# Side-chain edits to an antibody Fv against the rice IAA29 PB1 domain

A surface that mixes acidic side chains with exposed hydrophobic ones poses a chemical problem: a binder has to cover the greasy parts without stranding charged groups away from water. The site considered here is such a surface, on the PB1 domain of the putative auxin-responsive protein IAA29 from Oryza sativa subsp. japonica. No binding was measured; structures and outcomes alike are computed predictions.

Target sequence: SRFVKVFMHGEPFGRKINLALHNNYDSLSFTLKKLGNNYSMSPFELEGLVNKEEDGAIDSDFDLLYDDMDGVRYFLGDVPWEVFTTTVKKIYIVPA

Starting Fv: VH: QVQLVQSGAEVKKPGASVKVSCKAFGYTFYGHTIHWVRQAPGQGLEWVGWIIPHGGLTNYAQKFQGRVTMTRDTSISTAYMELSRLRSDDTAVYYCARRPGPRIYGLIWGQGTMVTVSS VL: DIQMTQSPSSVSASVGDRVTIACRASESISSRLNWYQQRPGKAPQLLIYAASNLQSGVPSRFSGSGSGTDFTLTINSLQPEDFATYYCQQYGDDPLTFGGGTKLEIK

A model of the two together, with the target as the first chain:
């Protein structure tokens, strides 16, 4: 397991996402967008979204960003997945 | 809007080196992967490699290992690609490219830099 | 490396025609495919990302479809400005690879 904190604009506390369950940005982005639409989603509900194929029909009201271990901020998907998974410190869901 | 502006055309002899620059305007997040892609006259597109400006991590296509070096100067938002031991079949337009934003997985491209290698 | 096979290599068509360009990946890339238009002497420009999403500013006569290994770019009601070369590109794995291109000629 590899948990990463996710913060949403307007929320005082982060939520945890198990990064080890995701194999690519499409899977992670789908989960993060769903979490942005329902920040109260349970850990079981979040895990149930993993490996769902993104069909491109979901409107994106959010931008997805992350900080690396040095505090440098990136767009989610800006770096190769392998670099992201080894360097990410925290993820942000922000209004588009 | 992100814009990439590249250095001017170069004419080189076989065995020389060339260094092409790519300056980014607009979004300036240092983590943005910059891809380099070339196109020989009348031919298709060939990926050369990428650099992540923060930290300088690179990945080169195997064909270019040992001949290409990608660097950057983050203080002026500029990436560089240097190709050494030039051959005539390195004649091509060299492009830098990156994603325009977090929801768009395609690339926006610089205007290209023609490098001509002739004996 | 993921090989991208693009067909046809060239096509001649008239203004108003419907043109279809195919792209096939050597292994499944889900929807991780982009389409670019390149006019003579210009850099490629993004048309479609993630197989079917139209880039901002691109006319609605362009559309993309497909998933897995087989993808299609369609241009409905061809216009004179559509005379260009079209490339598909996968982004599922390094190295990024491109199709061989389809040159669209008006004649």
């Amino acid at each position: 397991s590899r948990f990463v904190k996710v913060f949403m604009h307007g929320e005082p506390f982060g939520r945890k996402i198990n990064l080890a369950l995701h194999n690519n940005y499409d899977s992670l982005s789908f989960t993060l967008k769903k979490l942005g639409n329902n920040y109260s989603m349970s850990p079981f509900e979040l895990e149930g979204l993993v490996n769902k194929e993104e069909d491109g029909a979901i409107d994106s009201d959010f931008d997805l960003l992350y900080d690396d271990m040095d505090g440098v901020r990136y767009f989610l998907g800006d770096v190769p997945w392998e670099v992201f998974t080894t360097t990410v410190k925290k993820i942000y869901i922000v209004p588009a | 809007q992100v814009q990439l502006v590249q250095s001017g055309a170069e004419v080189k002899k076989p065995g020389a080196s060339v260094k092409v620059s790519c300056k980014a305007f607009g979004y300036t997040f240092y983590g943005h992967t910059i891809h380099w892609v070339r196109q020989a006259p009348g031919q298709g597109l060939e990926w050369v490699g990428w650099i992540i400006p923060h930290g300088g991590l690179t990945n080169y296509a195997q064909k270019f290992q040992g001949r290409v070096t990608m660097t950057r100067d983050t203080s002026i938002s500029t990436a560089y690609m240097e190709l050494s031991r030039l051959r005539s079949d390195d004649t091509a337009v060299y492009y830098c490219a990156r994603r325009p934003g977090p929801r768009i997985y395609g690339l926006i491209w610089g205007q290209g830099t023609m490098v001509t290698v002739s004996s | 490396d993921i090989q991208m096979t693009q067909s046809p290599s060239s096509v001649s068509a008239s203004v108003g025609d419907r043109v279809t360009i195919a792209c096939r990946a050597s292994e499944s890339i889900s929807s991780r495919l982009n389409w670019y238009q390149q006019r003579p002497g210009k850099a490629p420009q993004l048309l479609i990302y993630a197989a079917s999403n139209l880039q901002s500013g691109v006319p609605s006569r362009f559309s993309g479809s497909g998933s897995g290994t087989d993808f299609t770019l369609t241009i409905n009601s061809l216009q004179p400005e559509d005379f260009a070369t079209y490339y598909c590109q996968q982004y599922g794995d390094d190295p990024l690879t491109f199709g061989g291109g389809t040159k669209l000629e008006i004649k």

The prefixes H: and L: mark the binder's heavy and light chains, and unprefixed residues belong to the target. Numbering is sequential along each chain and follows no antibody scheme. The starting design served as the initial running best.

## Round 1: Y to L at position H:30

H:Y30, in CDR-H1, only grazed V72. With leucine in its place, predicted binding went up, and the edit was carried forward.

H:L30 packed against V72, and H:R99 gained contact with F75. A compact aliphatic side chain probably fitted the valine better than a long, polar-tipped aromatic one.

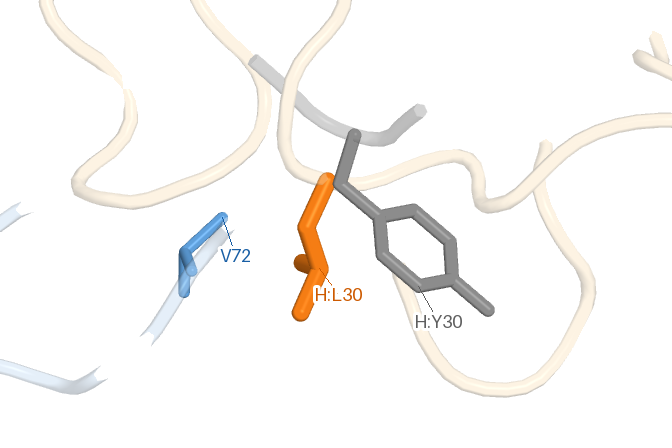
Y to L at position H:30 beside V72, with the old side chain in gray, the new one in orange and the target in blue. Throughout, dashed lines are the polar contacts of just the one model drawn; a bond that most other predictions lack is treated as absent in the text.

## Round 2: G to S at position H:31

H:G31, in CDR-H1, lay lightly against V72, R73, Y74 and D78. The serine variant was predicted to come out far behind the running best and was dropped.

The complex could not be modelled with confidence, so there were no new contacts to interpret. There may have been no room for a side chain, or the loop may have needed a backbone shape that favors glycine.

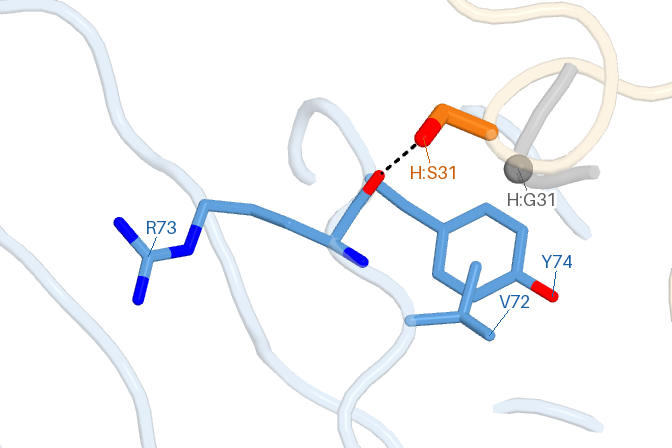
G to S at position H:31, shown with V72, R73 and Y74.

## Round 3: H to Y at position H:32

H:H32, also in CDR-H1, rested against F75. With tyrosine there, the binder was expected to be far looser than the running best, so histidine stayed.

No reliable binding arrangement emerged. Tyrosine often pairs well with phenylalanine, but its greater length may have been too much for this space.

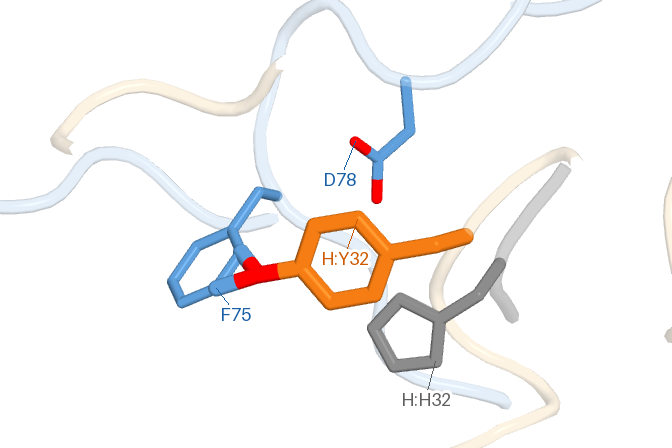
H to Y at position H:32, shown with F75 and D78.

## Round 4: T to V at position H:33

H:T33, in CDR-H1, hydrogen-bonded with both the side chain and the backbone of D78. Introducing valine gave essentially no shift in predicted binding, and threonine was retained.

H:V33 kept the bond from its own backbone to D78 and traded the others for packing against D78 and V79. H:L30 lost its packing on V72. Valine is close to threonine in shape, and its nonpolar contact may have offset those losses.

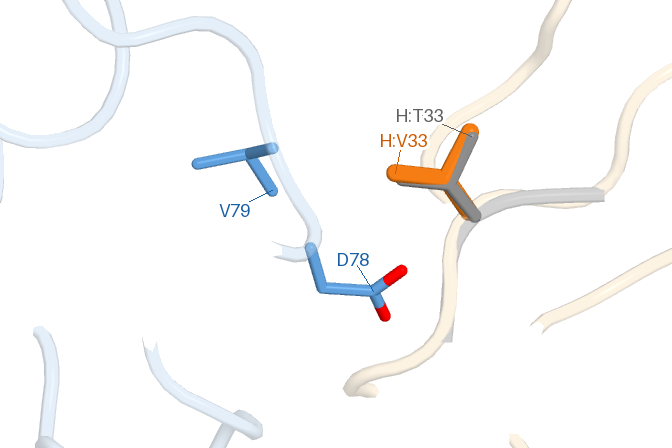
T to V at position H:33, shown with D78 and V79.

## Round 5: R to H at position H:99

H:R99, in CDR-H3, lay against F75 and D78 and hydrogen-bonded to the L76 backbone. Histidine greatly weakened the modelled interaction with the target and was not kept.

The variant could not be placed confidently. Being shorter and mostly neutral, histidine probably lacked the reach and charge that suited arginine to this acidic loop.

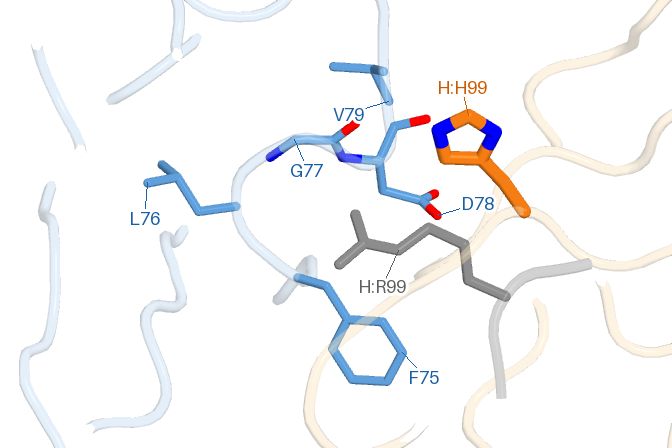
R to H at position H:99, with the variant laid onto the earlier design's pose beside F75, L76, G77, D78 and V79.

## Round 6: G to L at position H:55

H:G55, in CDR-H2, had no consistent contact with the target. The leucine edit boosted predicted affinity and became part of the running best.

H:L55 only brushed Y74 and V83. Elsewhere, H:R99 gained a salt bridge with D78, while H:Y105 bonded to the L76 backbone and packed against G77. The gain may have come from modest hydrophobic cover together with a reseating of CDR-H3.

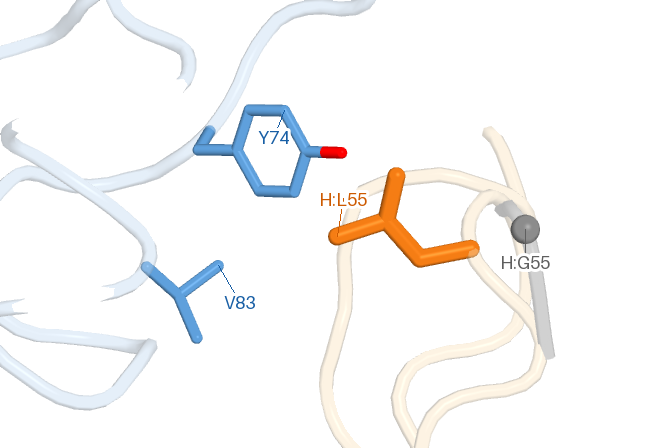
G to L at position H:55, shown with Y74 and V83.

## Round 7: P to L at position H:100

H:P100, in CDR-H3, made no lasting target contact. When leucine replaced it, computed binding went up, and this variant became the running best.

H:L100 just reached F75. H:R99 gained a hydrogen bond to the L76 backbone but lost its D78 salt bridge, and H:R103 and H:Y105 lost their bonds to the backbones of S60 and L76, respectively. These contacts did not explain the gain. Removing proline's constraint may have let the loop settle more comfortably.

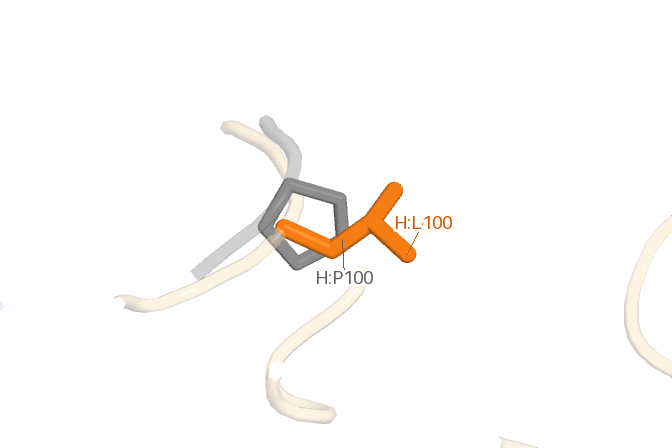
P to L at position H:100, with no target residue close enough to be drawn.

## Round 8: T to V at position H:33

Valine was tried again, now with H:L55 and H:L100 present and H:T33 still hydrogen-bonded to D78. The prediction put it about level with the running best, which stayed unchanged.

H:V33 again kept its backbone bond to D78 and packed against D78 and V79, while H:R99 gained packing on D78. Similar results in both backgrounds suggested that shape mattered more here than the hydroxyl.

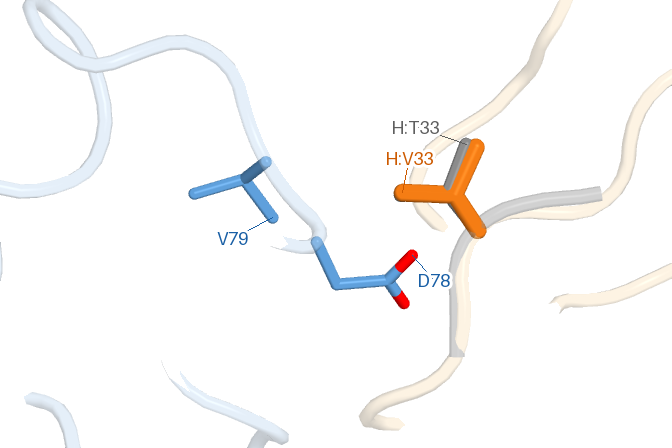
T to V at position H:33, beside D78 and V79.

## Round 9: G to D at position H:31

H:G31 still skimmed V72, R73, Y74 and D78. The aspartate variant was predicted to bind far more loosely than the running best and was set aside.

H:D31 packed against R73 without forming a salt bridge. H:R99 and H:R103 gained bonds to the backbones of G77 and S60, respectively, so the new contacts did not account for the loss. As with serine, crowding or backbone strain was plausible, perhaps compounded by repulsion from D78.

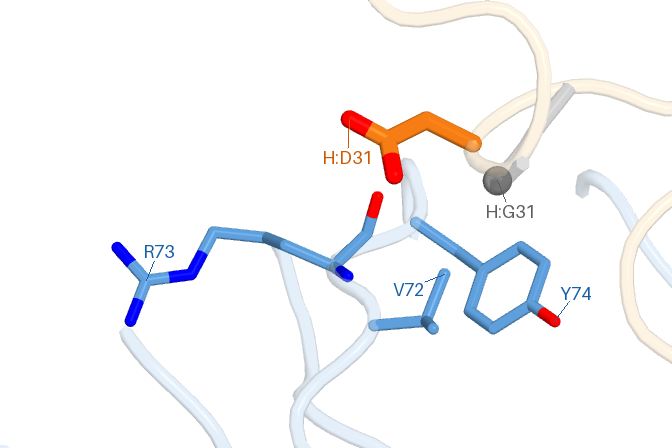
G to D at position H:31, shown with V72, R73 and Y74.

## Round 10: L to R at position H:55

H:L55 made glancing contact with Y74 and V83. Introducing arginine brought a large decline in predicted binding, so leucine remained.

H:R55 found no stable partner on the target. Despite the site's many aspartates, the immediate neighbours here were largely nonpolar and probably a poor setting for a charge.

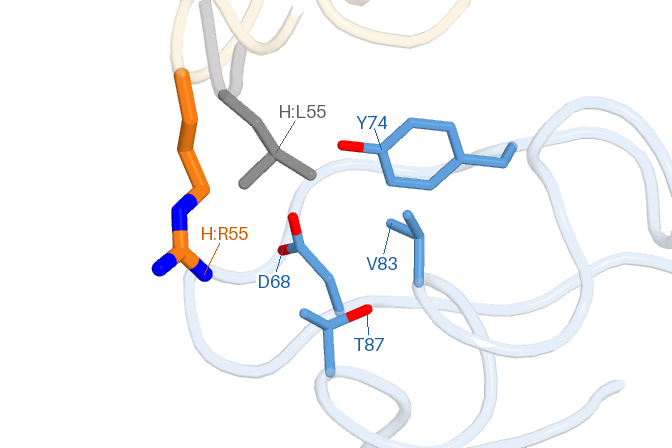
L to R at position H:55, shown with D68, Y74, V83 and T87.

## Round 11: G to W at position H:31

This edit put tryptophan where H:G31 bordered V72, R73, Y74 and D78. It sharply weakened the predicted interaction and was discarded.

No dependable model of the complex resulted. With small polar, acidic and bulky aromatic replacements all faring badly, the likeliest common cause was the loss of glycine itself.

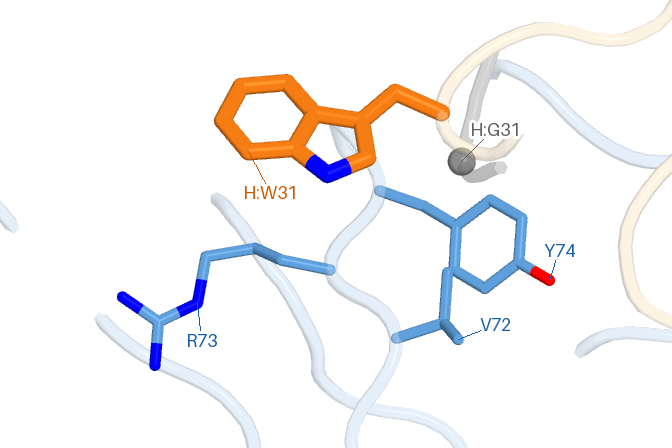
G to W at position H:31, shown with V72, R73 and Y74.

## Round 12: L to W at position H:55

Tryptophan replaced H:L55, which sat at the edge of Y74 and V83. The edit left predicted affinity about where it was and was not carried forward.

H:W55 packed against D68, M69 and T87 and hydrogen-bonded to Y74. The position apparently had room for a large hydrophobic residue, though the cost of shielding polar groups from water may have cancelled the added contact.

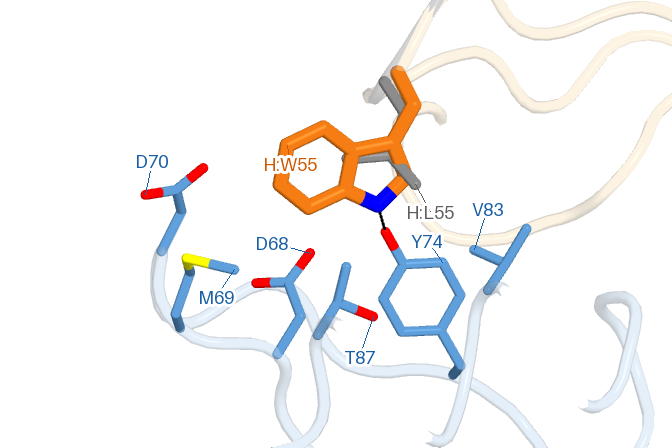
L to W at position H:55, shown with D68, M69, D70, Y74, V83 and T87.

## Round 13: H to K at position H:54

H:H54, in CDR-H2, hydrogen-bonded to D70 and rested on D70 and V72. With lysine, modelled binding stayed roughly flat, and histidine was kept.

H:K54 preserved that packing and formed salt bridges with D68 and D70, while H:L57 lost its packing on V83. Surface salt bridges often add little because water competes for the charges, and the lost contact may have absorbed any benefit.

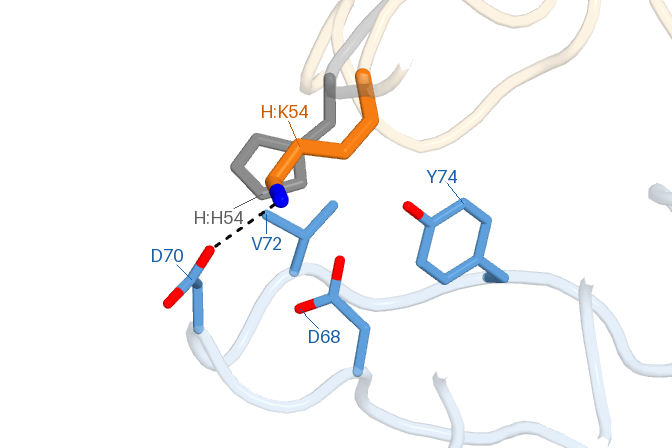
H to K at position H:54, shown with D68, D70, V72 and Y74.

## Round 14: T to H at position H:33

H:T33 held D78 through side-chain and backbone hydrogen bonds. The histidine variant was expected to fall far behind the running best and was dropped.

H:H33 packed against D78 and bonded to its backbone, but the bonds to its side chain were gone. H:R99 exchanged its L76 bond for a D78 salt bridge, and H:L55 gained packing on V79. The larger ring probably displaced the binder backbone, breaking the bond that threonine and valine both preserved.

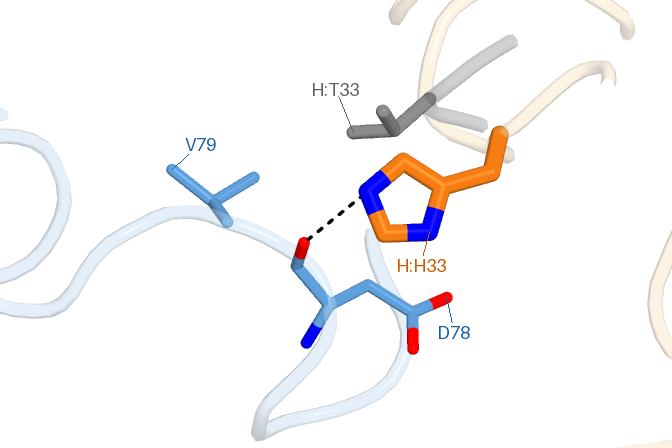
T to H at position H:33, shown with D78 and V79.

## Round 15: R to N at position L:32

L:R32, in CDR-L1, formed a salt bridge with D26. The asparagine variant was predicted to bind about on par with the running best, and arginine stayed.

L:N32 made no persistent contact with the target, which suggested that the salt bridge had contributed little.

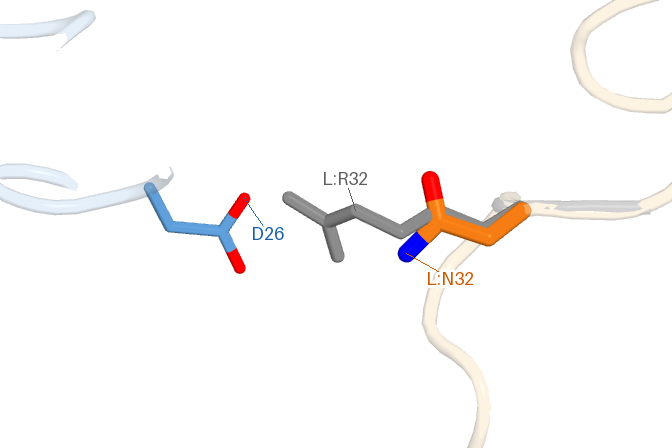
R to N at position L:32, shown with D26.

## The overall best design

The best design came from round 7 and carried Y to L at position H:30, G to L at position H:55 and P to L at position H:100. Its interface was modelled confidently, and its predicted binding was far better than that of the start.

Final Fv: VH: QVQLVQSGAEVKKPGASVKVSCKAFGYTFLGHTIHWVRQAPGQGLEWVGWIIPHLGLTNYAQKFQGRVTMTRDTSISTAYMELSRLRSDDTAVYYCARRLGPRIYGLIWGQGTMVTVSS VL: DIQMTQSPSSVSASVGDRVTIACRASESISSRLNWYQQRPGKAPQLLIYAASNLQSGVPSRFSGSGSGTDFTLTINSLQPEDFATYYCQQYGDDPLTFGGGTKLEIK

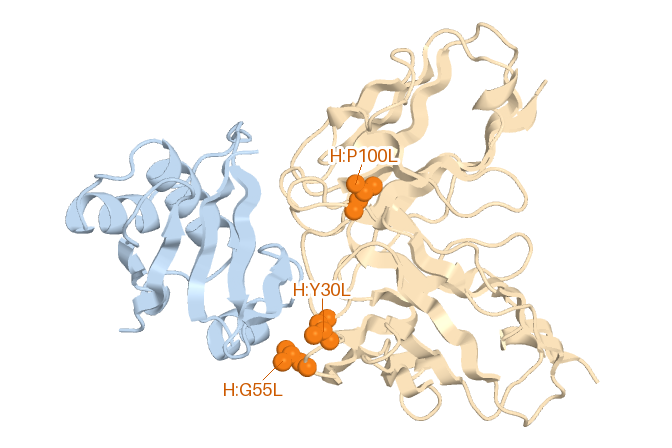
The whole final complex, with the target in pale blue, the binder in pale orange and the side chains that differ from the start as orange spheres.

## What this target wants from a binder

The predictions favored a heavy-chain grip on the stretch from V72 to V79. That meant glycine at H:31, histidine rather than tyrosine at H:32 against F75, a small branched residue at H:33 with its backbone bonded to D78, and arginine rather than histidine at H:99. H:W50, H:I52, H:L57, H:P102 and H:R103 also made contact but were never varied.

Around this core, the predictions favored leucine at H:30 and H:100 and a hydrophobic residue, leucine or tryptophan, at H:55. Histidine and lysine served about equally at H:54, and the salt bridge from L:32 appeared dispensable. They argued against adding a side chain at H:31, enlarging H:32 or H:33, shortening H:99, or placing arginine at H:55.